# Side-chain edits in a minibinder against hirsutellin A

A phenylalanine lies in a loop of hirsutellin A, a fungal protein, just after a histidine, an arginine and a tyrosine. A 66-residue minibinder was edited against this target. Every structure and effect on binding reported here came from computation rather than experiment.

Target sequence: MKAFTAILASAALFATGLAAPASEATSVNSLEGRAPIVTCRPKLDGREKPFKVDVATAQAQARKAGLTTGKSGDPHRYFAGDHIRWGVNNCDKADAILWEYPIYWVGKNAEWAKDVKTSQQKGGPTPIRVVYANSRGAVQYCGVMTHSKVDKNNQGKEFFEKCD

Starting binder: NEAYLERRLEEIIRLFRAARTRREYERLFARFDRLRDEIRDTPLADRYLSFYIDYYDEYERRFVRQ

A model of the two together, with the target as the first chain:
Amino acid sequence: MKAFTAILASAALFATGLAAPASEATSVNSLEGRAPIVTCRPKLDGREKPFKVDVATAQAQARKAGLTTGKSGDPHRYFAGDHIRWGVNNCDKADAILWEYPIYWVGKNAEWAKDVKTSQQKGGPTPIRVVYANSRGAVQYCGVMTHSKVDKNNQGKEFFEKCD
Amino acid sequence: NEAYLERRLEEIIRLFRAARTRREYERLFARFDRLRDEIRDTPLADRYLSFYIDYYDEYERRFVRQ
């Protein structure tokens, strides 16, 4: 028995047990205030390859990674070359101090090891990054982004784009 | 293509050596970021990540603590 039902049940949309068409999903979405999953869609050989990311996990990884660079080369400063709008004032302002950290997707069962060389990461490559701001010494979550392309080993390539 | 990636990274290193302003450093870090993830599983990673750390320390010292 998989524990995925706990996530689906937390979305309240499953409390009704109605297996309703998409028309009822909007009412379930209204009051939780949290979108626990975002989806990253980099292209593999021209086709979207979806990766689901748990936002609570991304937030926890940002806090754990902090504001110092480890032996993996991560986390490190993100200099916003991809012109992403995060919808968070401290992340979108012109002088924002942004950081990025590699994270894995739901089901991968791996965590980026800050002080393990990149080539030795147990989970292998990931195109996915959590982005957060240094807000006067505190970590403030901005969002999740992905490289726009991947190879078959999930090594990211090209510019970053936001996951939604 | 490691040879192409290495040429691009060496050009960035040359530009860092000439950089004088905070904005120049920040543009070069953004360029570096587009390539660093492509080298993560190659022999280039160890060499160029240490370069990144050295220049980031320089950037912090010169522009962030001032």

The starting binder could not be placed on the target with confidence. Each mutant was made from, and compared with, the best design up to that point, called the parent. Edited positions always belong to the binder.

## 1. E26->K + R40->Q

The E26->K + R40->Q mutant's predicted affinity for the target decreased. These edits reversed one charge and removed another in the second helix. Neither design had a reliable pose, so contacts could not explain the loss.

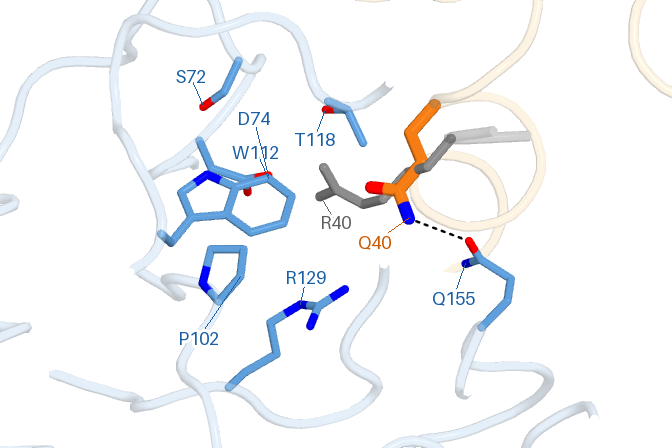
R40->Q near target D74, W112 and T118, with the old side chain gray, the new one orange and target residues blue. Dashes in these pictures mark polar contacts in a single prediction; some don't hold up in repeat predictions, and the text doesn't count them.

## 2. E26->M + F29->Y

For E26->M + F29->Y, modelled affinity fell relative to the parent. The second helix traded an acid for a nonpolar chain and gained a hydroxyl on a ring, but its placement remained uncertain.

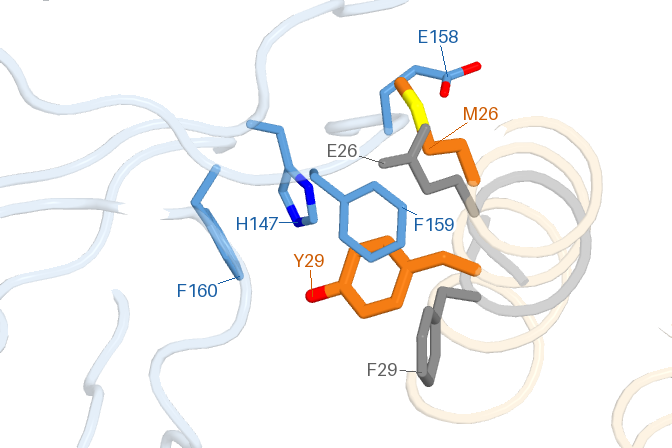
F29->Y and E26->M near target H147, E158 and F159, with the old binder laid onto the new pose.

## 3. E26->L + Y52->L

With E26->L + Y52->L, computed affinity worsened. Leucines replaced an acid in the second helix and an aromatic residue in the third, again without yielding a dependable pose.

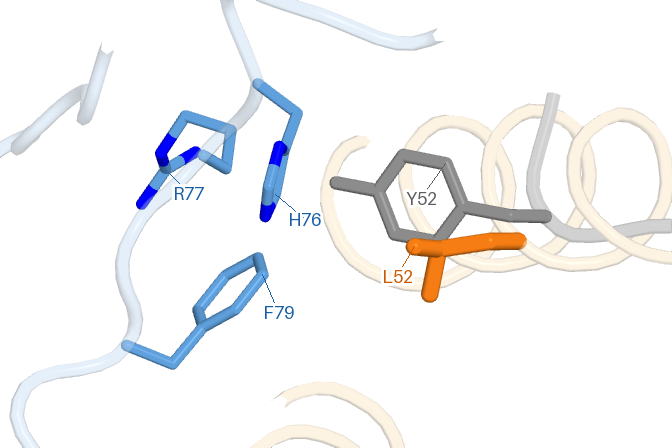
Y52->L near target H76, R77 and F79.

## 4. D41->T + Y56->M

The predicted consequence of D41->T + Y56->M was stronger binding, and this mutant became the parent. A credible pose emerged, with M56 in the third helix lying against target R77 and F79, while T41, in a loop, grazed target T118 and Q155. Flexible methionine may fit well between an arginine's aliphatic stem and a phenyl ring, although neither edit was tested alone.

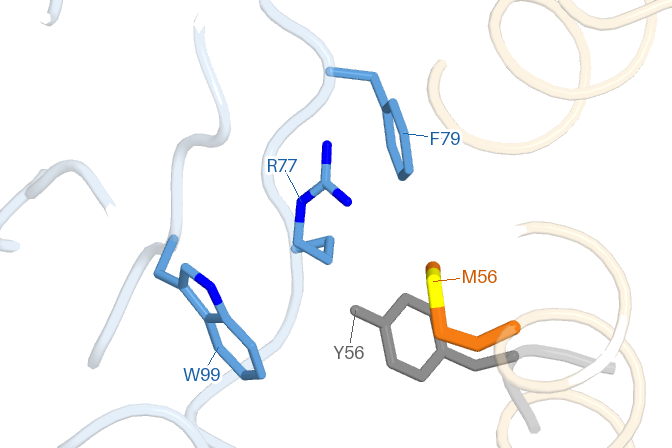
Y56->M near target R77, F79 and W99.

## 5. F29->L + R34->A

The F29->L + R34->A mutant was predicted to bind far worse than the parent. In the second helix, F29 had rested on target F79, while R34 had formed a salt bridge with target D82 and leaned on target E158 and F159. With both the ring and the charge removed, the pose became uncertain.

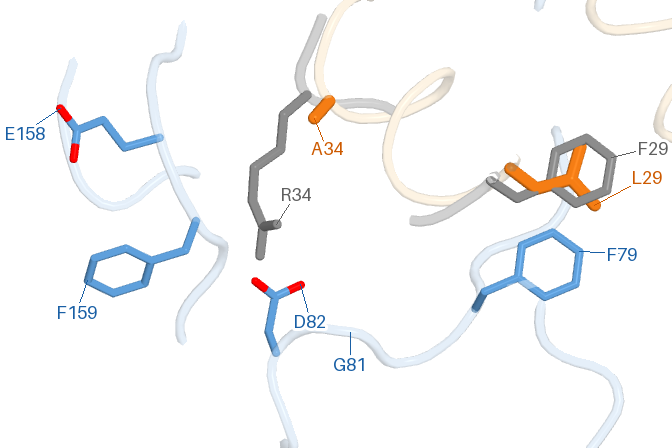
R34->A and F29->L near target F79, D82 and F159, with the mutant laid onto the earlier design's pose.

## 6. R36->H + E60->W

The R36->H + E60->W mutant's expected affinity decreased sharply, and no reliable pose remained. R36, in the second helix, had paired with target D74 and hydrogen bonded to target H76 and the G73 backbone. Shorter, mostly neutral histidine probably could not reproduce that network. E60 had made no consistent contact, but the bulky tryptophan could also have contributed.

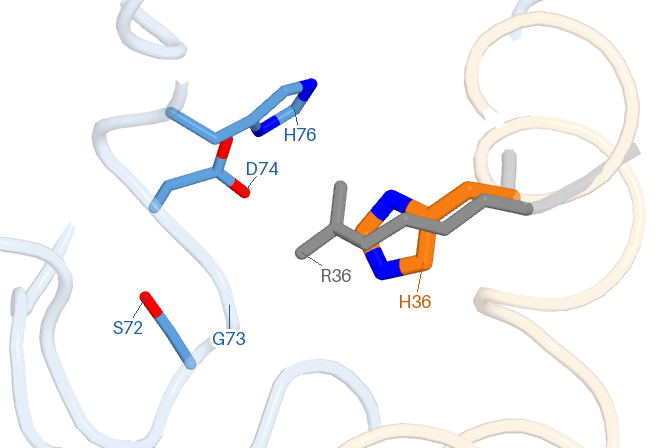
R36->H near target G73, D74 and H76.

## 7. E26->L + T41->Q

For E26->L + T41->Q, predicted affinity fell steeply and the binder lost its defined placement. E26 had lain against target F79, and T41 had only brushed target T118 and Q155. These modest contacts did not explain so large an effect.

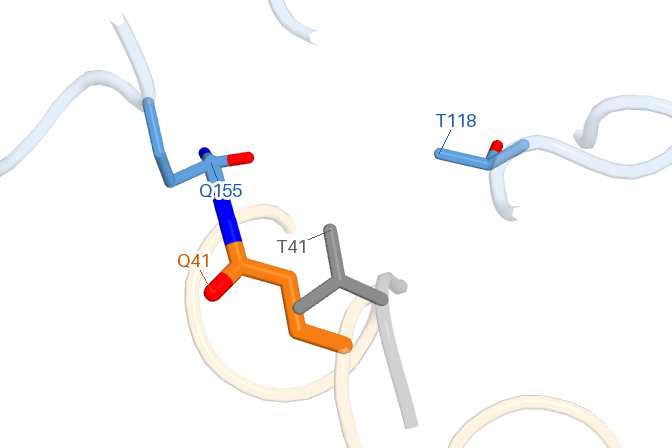
T41->Q near target T118 and Q155.

## 8. F29->Y + R36->K

With F29->Y + R36->K, modelled affinity worsened greatly, leaving no trustworthy pose. Lysine kept the charge at position 36 but lacked the forked group with which arginine could engage target G73, D74 and H76 together. The hydroxyl added to F29, beside target F79, may also have been unfavorable.

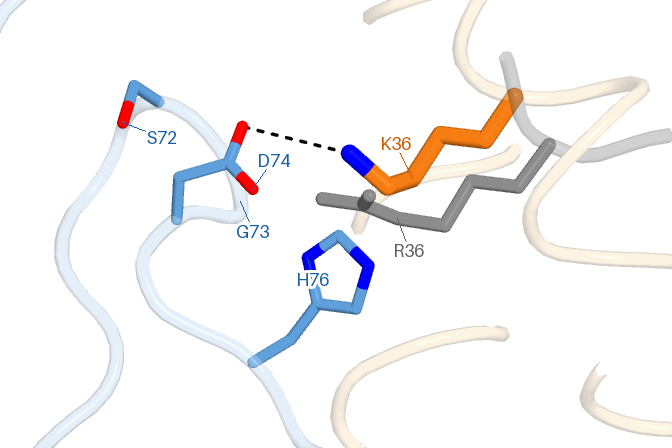
R36->K near target G73, D74 and H76.

## 9. D37->E + Y52->K

The computed consequence of D37->E + Y52->K was weaker binding, with an uncertain pose. D37, in the second helix, had made a salt bridge to target R129 and hydrogen bonds to target H147 and Q155. Y52 had rested on target H76 and hydrogen bonded to the target R77 backbone. A longer acid may have disturbed the first set of contacts, or a cation may have suited the second poorly.

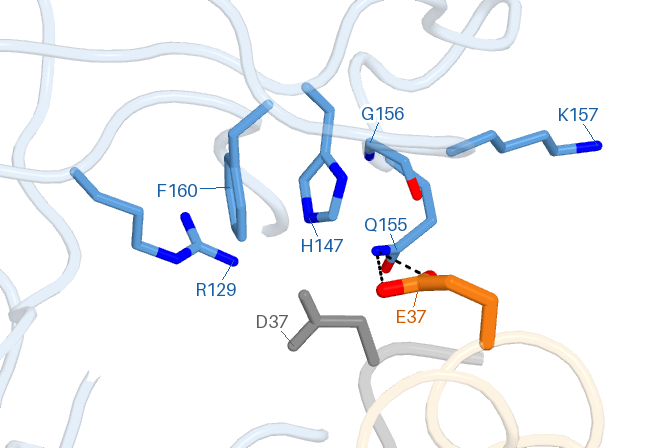
D37->E near target R129, H147 and Q155.

## 10. E26->D + R36->F

The E26->D + R36->F mutant was predicted to bind far better and became the parent. D26 stayed against target F79. F36 gave up the arginine's polar network and lay on target G73 and H76. Binder L49 also reached target G73, and Y52 reached target T69, while D37 lost its bonds to target R129 and Q155. A flat nonpolar ring may cover the glycine and histidine better than the polar residues tried here, though the accompanying edit could share the credit.

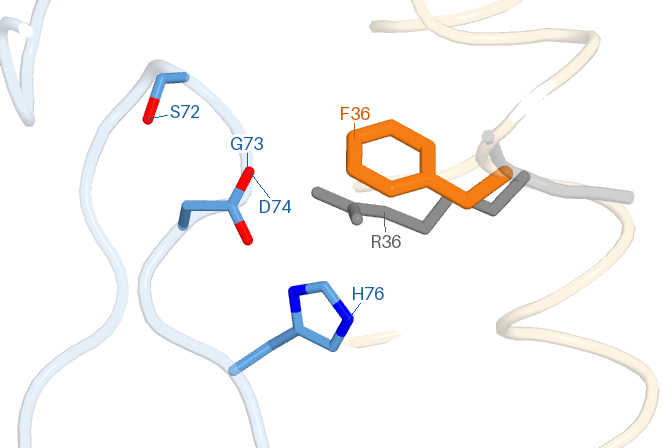
R36->F near target G73, D74 and H76.

## 11. F29->L + D33->N

The F29->L + D33->N mutant's predicted affinity decreased greatly. L29 still touched target F79. In the second helix, D33 had hydrogen bonded to target H76 close to the like-charged target E100, whereas N33 bonded to the target R77 backbone. The binder shifted, restoring D37's bonds to target R129 and Q155 but costing F36 its packing and R40 its hydrogen bond to target T118. Either edit could have caused the movement.

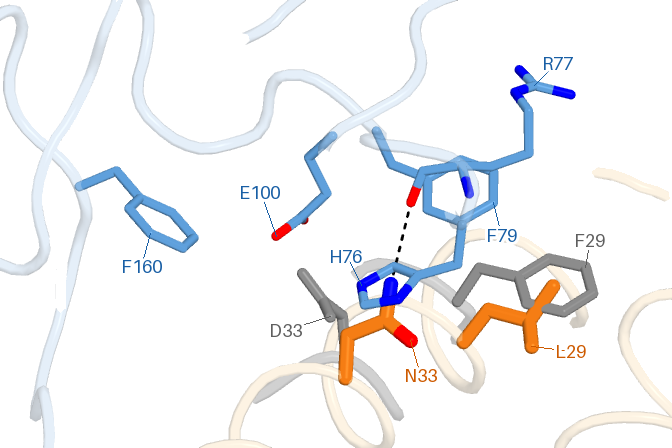
D33->N and F29->L near target H76, R77, F79 and E100.

## 12. D33->T + Y59->L

For D33->T + Y59->L, expected affinity fell far below the parent's, and the pose was no longer reliable. Threonine removed the charge near target E100 but may have been a poor partner for target H76. Leucine removed a third-helix ring that had lain against target F79.

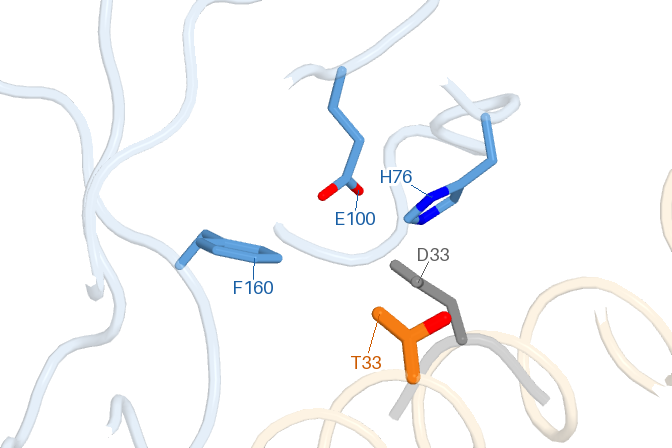
D33->T near target H76 and E100.

## 13. D26->I + Y52->T

With D26->I + Y52->T, computed affinity worsened markedly. I26 kept contact with target F79. Y52 had spanned target T69, H76 and the R77 backbone, but the small threonine only skimmed target G73 and H76. The binder moved, and F36 and L49 left target G73 as D37 rejoined target R129. The tyrosine may therefore have helped hold the binder in register.

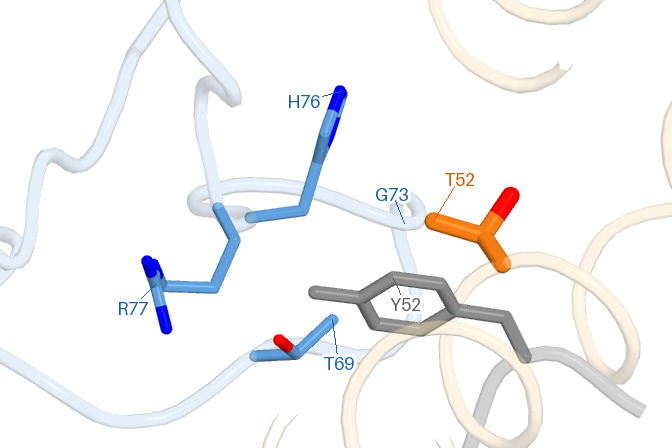
Y52->T near target T69, G73, H76 and R77.

## 14. D33->N + S50->A

The predicted consequence of D33->N + S50->A was stronger binding, and this mutant became the parent. N33 exchanged the aspartate's hydrogen bond to target H76 for one to the target R77 backbone, and its neutral amide plausibly relieved repulsion from target E100. Position 50 made no lasting contact before or after, although alanine may have stabilized the third helix. Since mutant 11 also carried N33, suspicion for that loss fell on F29->L.

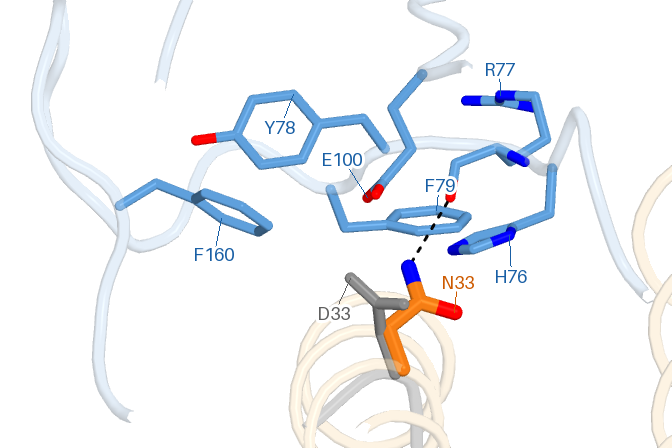
D33->N near target H76, R77 and E100.

## 15. F29->L + L49->I

The F29->L + L49->I mutant was modelled as binding far worse than the parent. L29 remained on target F79, but M56 and Y59 lost contact with it. In the third helix, L49 had touched target K71 and G73, whereas I49 reached only G73. Binder R40 also left target W112, and binder R22 approached the like-charged target R77. The F29 ring may have organized the packing around target F79, though the branched isoleucine could also have been responsible.

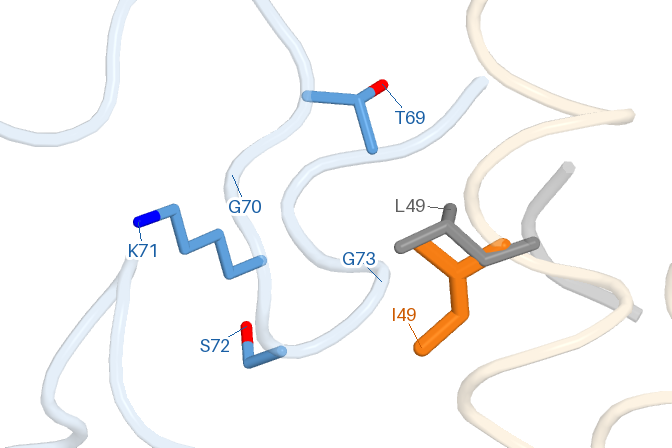
L49->I near target K71 and G73.

## 16. D26->E + M56->Y

The D26->E + M56->Y mutant's predicted affinity decreased substantially. Both restored residues kept their partners, E26 touching target F79 and Y56 touching target R77 and F79. However, F36 lost target G73 and H76, and D37 regained its salt bridge to target R129 while nearing the acidic target E100. The larger side chains may have nudged the binder away from its preferred seat.

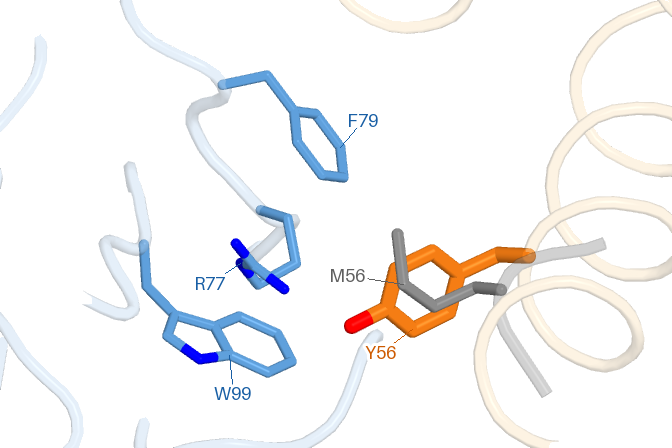
M56->Y near target R77, F79 and W99.

## 17. R40->I + Y52->N

For R40->I + Y52->N, modelled affinity fell sharply and no dependable pose was found. Despite lying near target R129, binder R40 had formed a salt bridge with target D74, rested on target W112 and hydrogen bonded to target T118. Isoleucine could offer neither polar interaction, and asparagine lacked the ring that Y52 had laid on target T69 and H76.

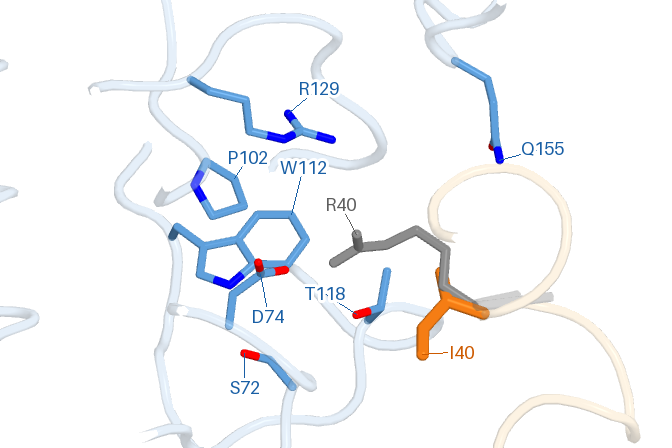
R40->I near target D74, W112 and T118.

## 18. R40->K + Y52->N

With R40->K + Y52->N, computed affinity worsened greatly, again without a reliable pose. Keeping a positive charge available for target D74 did not rescue the design. Lysine may not have matched arginine's contacts with target W112 and T118, but the shared Y52->N edit could account for both this loss and the previous one.

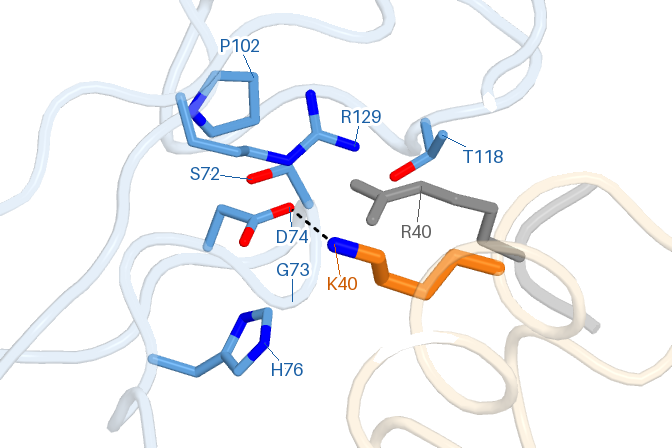
R40->K near target D74, T118 and R129.

## The final design and what the target favored

Mutant 14 was the best design, with a confidently modelled interface and far stronger predicted binding than the starting binder. It carried E26->D + D33->N + R36->F + D41->T + S50->A + Y56->M.

Final binder: NEAYLERRLEEIIRLFRAARTRREYDRLFARFNRLFDEIRTTPLADRYLAFYIDYMDEYERRFVRQ

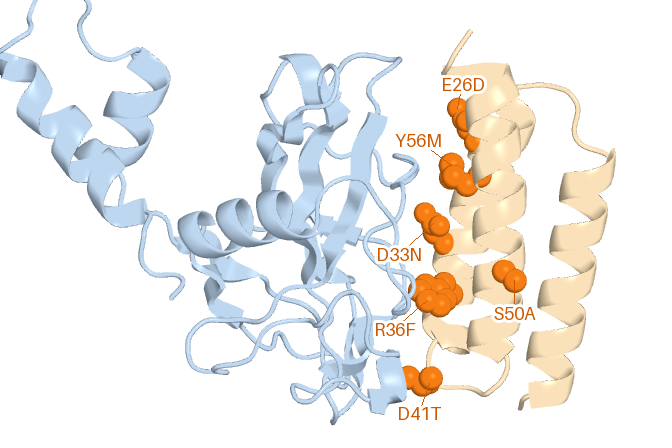
The final complex, with the target pale blue, the binder pale orange and side chains differing from the start as orange spheres.

The predictions favored a binder whose second and third helices covered the target loop from T69 to F79. Target F79 was surrounded by the rings of binder F29 and Y59, the flexible M56 and the short D26. Target G73 and H76 suited a flat nonpolar ring at binder position 36, with L49 reaching target K71 and G73. A tyrosine at binder position 52 spanned target T69 and H76 and shared the target R77 backbone with N33, a neutral hydrogen-bonding residue suited to the neighborhood of target E100.

Complementary charges surrounded this center. Binder R40 paired with target D74, R34 with target D82, D46 with target K117, and E60 with target R77, while binder D37 hydrogen bonded to target H147.

The predictions argued against replacing the rings at binder positions 29, 52 and 59, removing the arginines at 34 and 40, or enlarging residues 26 and 56 together. They also disfavored arrangements that gained the salt bridge from binder D37 to target R129 at the expense of F36 packing. Because edits always came in pairs, these preferences remained inferences for any single position.